Student: What is the target, and where does the binder sit?

Tutor: It is YvbK, a putative N-acetyltransferase from Alphaproteobacteria. The site spans helices, strands and loops, mixing charged and hydrophobic side chains.

Student: The target sequence is: MSVIIRRINDEDKEAVFQLLADRWAGPEMLLDGEIVDASSLPGYVAYAGNDLVGLVTLIKRESEWEILTLDSLSRWGGTGTLLLNAVVDEAKASGINRLTVRTSNDNLDAFRFYQRRGFRLERIAQGVIDAEREKKPEIPLRGDYGIEIRDEVLFARSL

The starting design, a three-helix minibinder of 88 residues, is: MEELFRRIHRALLRALLEYMRRHGVDESILQFFQQQASQSLQPWASPEVRLARLERIYEVFRAKGVLTPEQARQLAAELEELRREIAR

How is each step judged?

Tutor: Against the reference, the best design so far. Every structure and binding verdict here is predicted from a modelled interface, not measured.

Student: What does Leu41His+Arg56Tyr do to the binder?

Tutor: It gives a large predicted loss. Leu41, in helix 2, rests against target Arg23. Arg56, in helix 3, touches target Pro140, hydrogen-bonds to the Gly143 backbone and forms a salt bridge with Asp144. Tyrosine cannot supply that charge, but the variant has no reliable placement, and either substitution could be responsible.

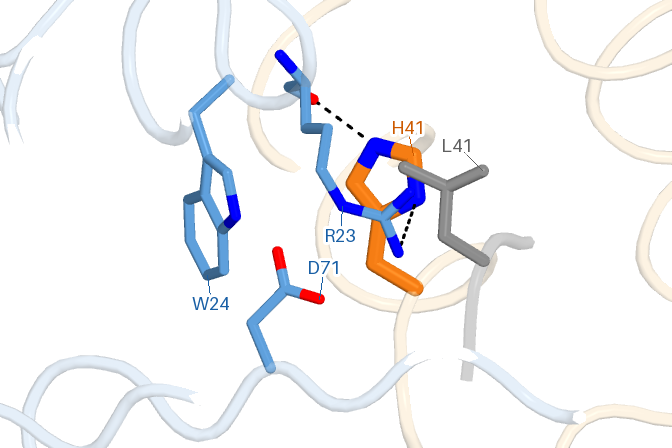
Leu41His near target Arg23, Trp24 and Asp71, with the old side chain gray, the new one orange and target residues blue. Only one of the repeated predictions is pictured each time, with dashes for its possible hydrogen bonds; the text counts only contacts that most of the models share.

Student: And Ile29Trp+Gln31Val, in helix 2?

Tutor: That pair is predicted to be very harmful. In the reference, Ile29 meets target Glu138 and Gln31 meets target Leu30. Tryptophan may be too bulky, or valine too short, though the variant's position is too uncertain to tell.

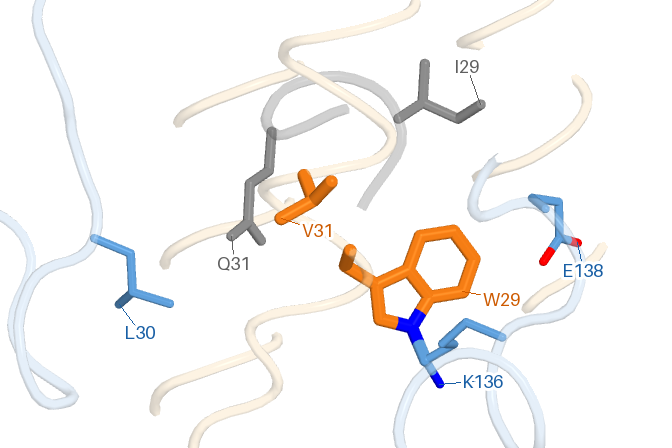
Ile29Trp+Gln31Val beside target Leu30, Lys136 and Glu138.

Student: How about Ala45Asn, in the loop after helix 2?

Tutor: A predicted loss. Ala45 sits against target Asp109, where a larger side chain may not fit. That is an inference, since no dependable binding arrangement emerges.

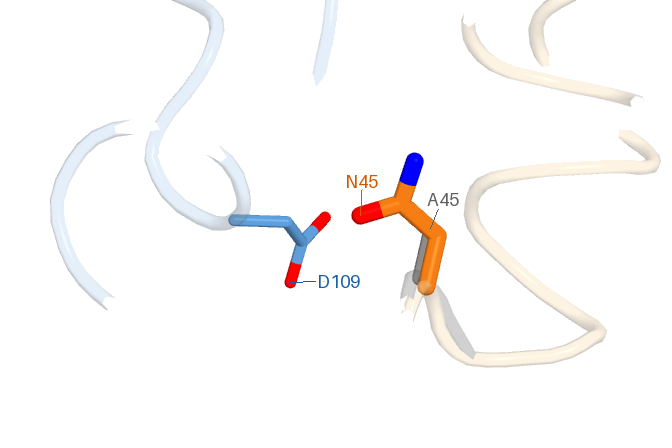
Ala45Asn, overlaid on the earlier design's pose, beside target Asp109.

Student: What comes of Gln34Ile, in helix 2?

Tutor: It is predicted to be harmful. Gln34 lies against target Trp24 and hydrogen-bonds to the backbone of Trp24 and Glu28. The new contacts are uncertain, but isoleucine's side chain cannot make those bonds, which probably matters.

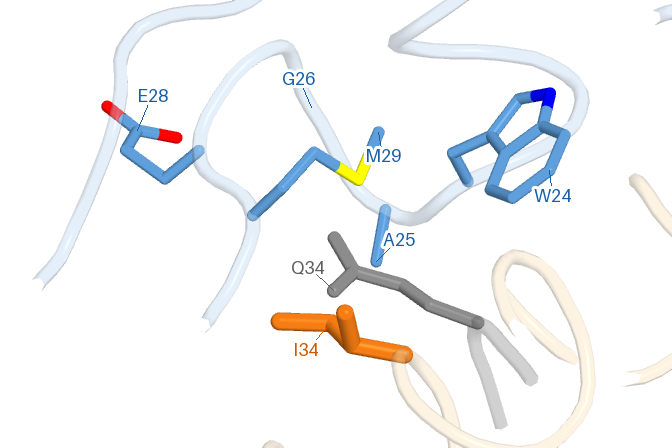
Gln34Ile with target Trp24, Ala25, Gly26, Glu28 and Met29.

Student: And Leu30Tyr+Ala45Asp?

Tutor: The predicted loss is large. Binder Leu30, in helix 2, only grazes target Ala25, while aspartate at 45 would put a negative charge beside target Asp109. Repulsion is plausible, but the complex is poorly defined and the tyrosine may contribute.

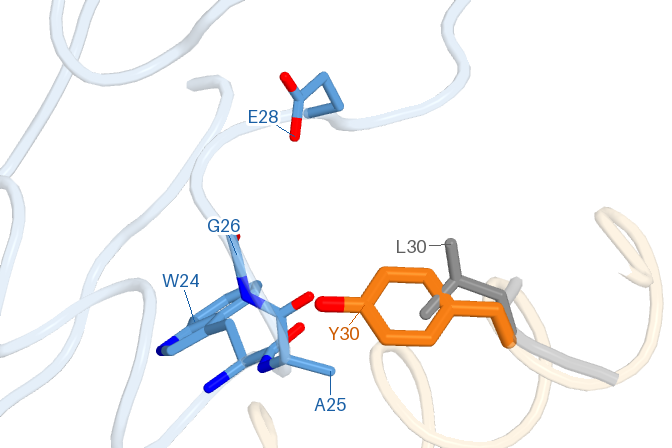
Leu30Tyr, overlaid on the earlier design's pose, near target Trp24, Ala25, Gly26 and Glu28.

Student: What about Leu41Arg?

Tutor: This step is a predicted loss, with no trustworthy placement. Leucine's contact with target Arg23 may depend on a nonpolar surface, which neither arginine nor the earlier histidine matches. Arginine would also bring like charges together.

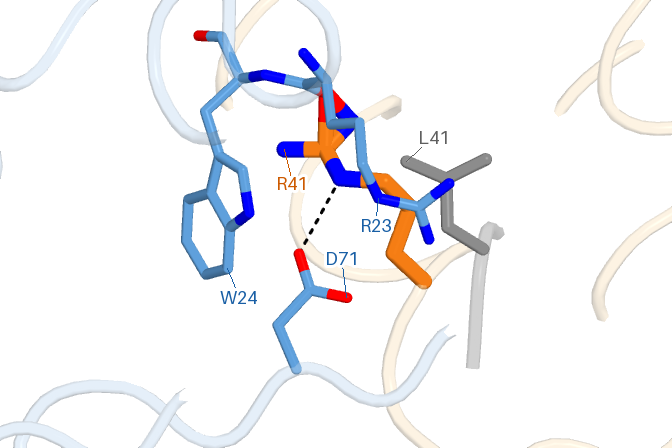
Leu41Arg near target Arg23, Trp24 and Asp71.

Student: How does Gln31Phe fare?

Tutor: It brings a large predicted gain and becomes the reference. Where glutamine touches only target Leu30, the ring also reaches Met29 and Ile35, probably covering that hydrophobic patch better. Elsewhere, binder Leu13 picks up target Arg23, Phe33 picks up Trp24, and the Ser46 backbone bonds to Asp109, while binder Arg53 loses its hydrogen bond to Asn107.

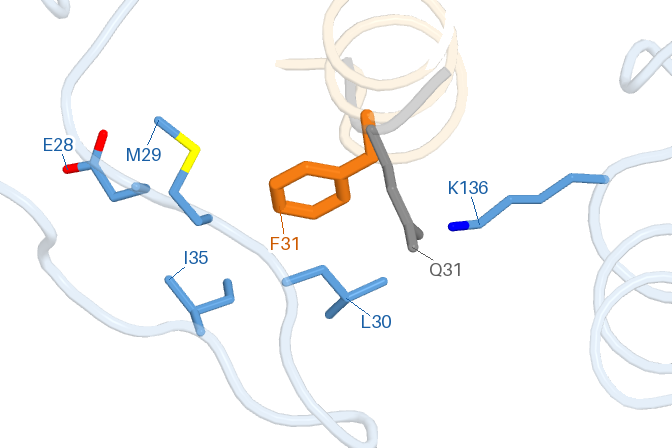
Gln31Phe among target Glu28, Met29, Leu30, Ile35 and Lys136.

Student: And Phe33Asp+Arg56Gln?

Tutor: Together they are predicted to be very harmful. Aspartate replaces the helix 2 ring lying on target Trp24 and Ala25, and glutamine removes the charge paired with target Asp144. Either could hurt, and the variant cannot be placed with confidence.

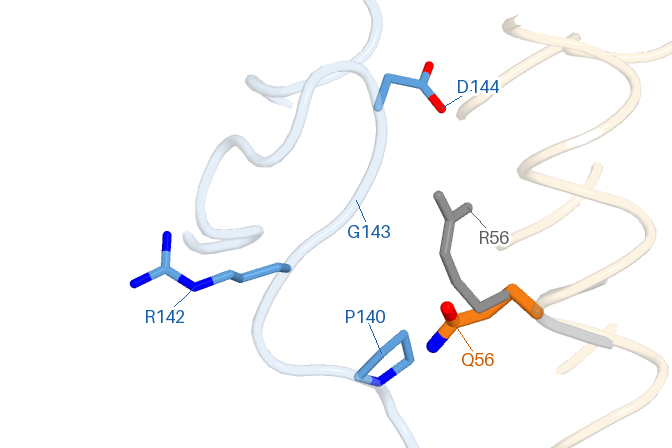
Arg56Gln, overlaid on the earlier design's pose, near target Pro140, Arg142, Gly143 and Asp144.

Student: What does Gln36Ser+Ala45Gly do?

Tutor: It gives a predicted loss. Gln36, in helix 2, brushes target Pro140, whereas serine makes no lasting contact. Glycine only skims target Asp109 and Tyr145, and binder Ser46 loses its backbone bond to Asp109, although Arg53 gains a salt bridge there. Alanine may steady the loop without crowding it, but this pair does not isolate that effect.

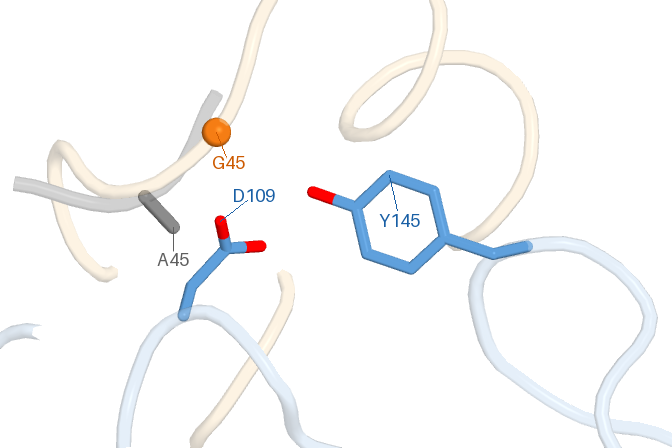
Ala45Gly beside target Asp109 and Tyr145.

Student: How about Gln35Met, in helix 2?

Tutor: It is predicted to be helpful and joins Phe31 in the reference. Glutamine hardly reaches target Ser104, while methionine settles against Ile139, a likely match for its flexible, nonpolar chain. Binder Ile29, Phe31 and Trp44 gain contact with target Glu138, Lys136 and Ser72 respectively, while Leu13 leaves target Arg23 and Phe31 leaves Met29.

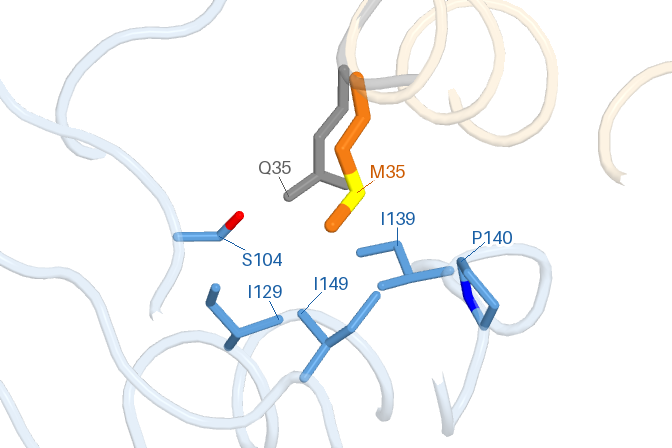
Gln35Met among target Ser104, Ile129, Ile139, Pro140 and Ile149.

Student: What happens with Phe31Gln?

Tutor: The reversal is a predicted loss. Glutamine keeps the ring's contacts with target Leu30 and Lys136, and even hydrogen-bonds to Lys136, but gives up Ile139. Binder Trp44 also shifts from target Ser72 to Asp109. Hydrophobic coverage seems worth more here than the added bond, so Phe31 stays.

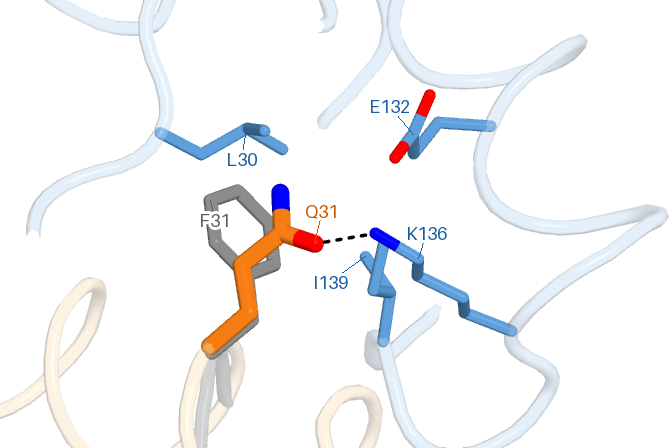
Phe31Gln near target Leu30, Glu132, Lys136 and Ile139.

Student: And Phe5Ile+Met20Arg, in helix 1?

Tutor: A predicted gain, and both are carried forward. Position 5 has no persistent target contact before or after. Neither does Met20, but arginine reaches the backbone of target Ala25 with a hydrogen bond. Binder Ser46 also gains a bond to target Tyr145, while Trp44 loses Ser72. Arginine's long reach is a tempting explanation, but neither substitution is tested alone.

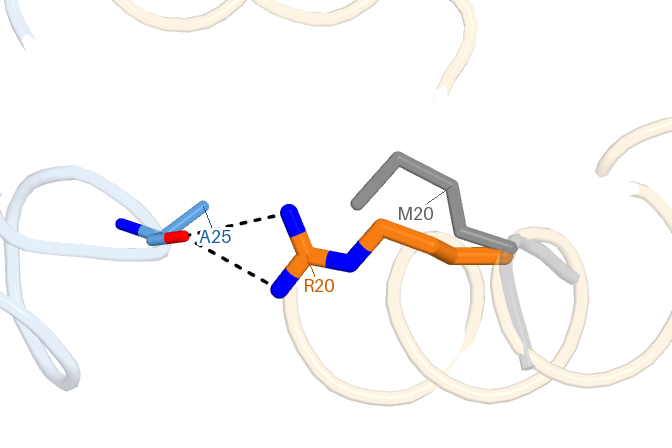
Met20Arg beside target Ala25.

Student: What about Phe32Thr+Ser38Ala, in helix 2?

Tutor: This step is predicted to be harmful. Threonine keeps the ring's contacts with target Glu138 and Pro140 and adds hydrogen bonds to the Glu138 and Ile139 backbone. Alanine, like serine, rests on target Trp24. Binder Ser28 trades a hydrogen bond to Glu138 for simple contact, and Ile29 loses Glu138, yet Met35 gains target Ile149 and Arg53 pairs with target Asp106. These mixed changes do not clearly explain the result.

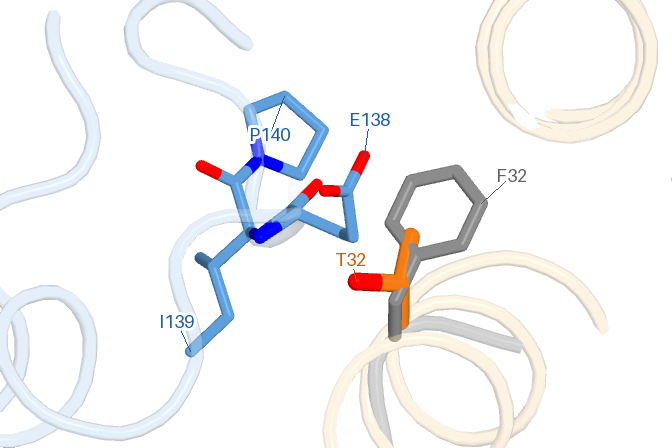
Phe32Thr beside target Glu138, Ile139 and Pro140.

Student: How does Gln34Glu fare?

Tutor: A large predicted loss follows. Glutamate still touches target Trp24, but the bonds to the Trp24 and Glu28 backbone vanish, and binder Arg6 ends up near the like charge of target Arg23. Glutamate has nearly glutamine's shape but, like isoleucine, lacks a side-chain hydrogen-bond donor. That suggests the amide's donor group is what counts.

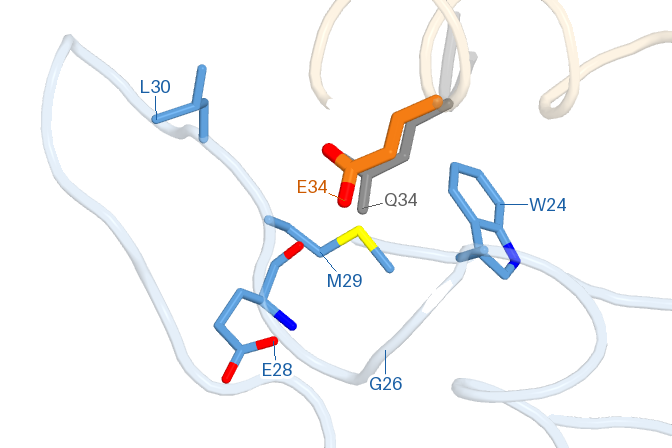
Gln34Glu with target Trp24, Gly26, Glu28, Met29 and Leu30.

Student: And Ser28Gly, early in helix 2?

Tutor: It is predicted to be harmless but no better, so the reference keeps serine. Ser28 touches target Lys136 and hydrogen-bonds to the side chain and backbone of Glu138, while glycine scarcely meets either residue. Those bonds apparently add little, perhaps because water competes for them.

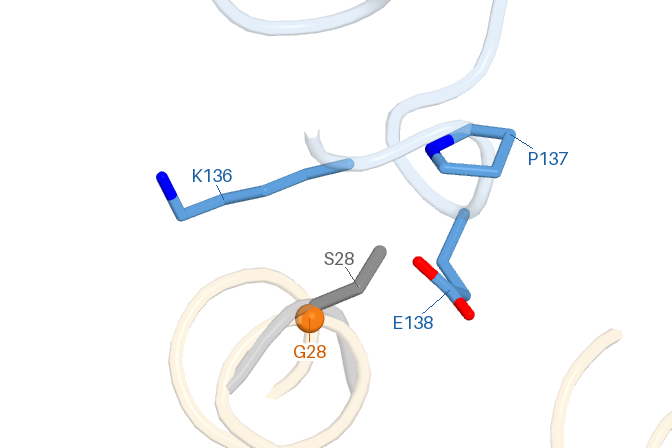
Ser28Gly near target Lys136, Pro137 and Glu138.

Student: Which design is best overall?

Tutor: The one carrying Phe5Ile+Met20Arg+Gln31Phe+Gln35Met, a large predicted gain over the start, with a confidently modelled interface. Its sequence is: MEELIRRIHRALLRALLEYRRRHGVDESILFFFQMQASQSLQPWASPEVRLARLERIYEVFRAKGVLTPEQARQLAAELEELRREIAR

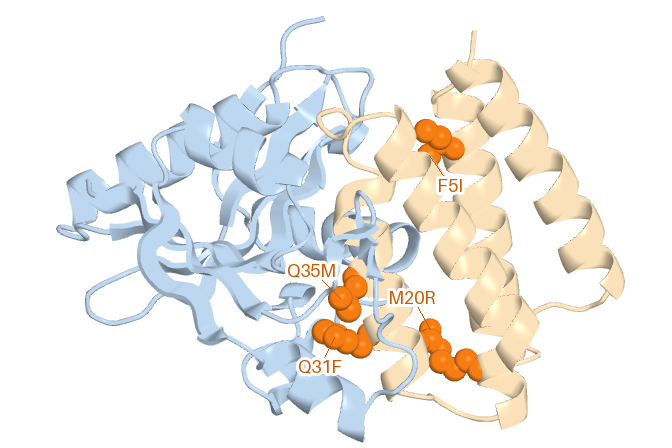
The whole final complex, with the target pale blue, the binder pale orange and side chains that differ from the start as orange spheres.

Student: What does this target want from a binder?

Tutor: The predictions favor a helix 2 that combines hydrophobic coverage with precise hydrogen bonding: an aromatic ring at 31 against target Leu30 and Lys136, methionine at 35 against Ile139, and glutamine at 34 bonding to the Trp24 and Glu28 backbone. They also favor nonpolar leucine at 41 beside target Arg23 and small alanine at 45 beside Asp109.

With less certainty, because the evidence comes from paired substitutions, they favor binder Arg20 reaching target Ala25, phenylalanines at 32 and 33, and Arg56 near target Gly143 and Asp144. They argue against removing the donor at 34, enlarging 45, or placing like charges beside target Arg23 or Asp109. Nor do they reward trading a well-seated ring for an extra hydrogen bond.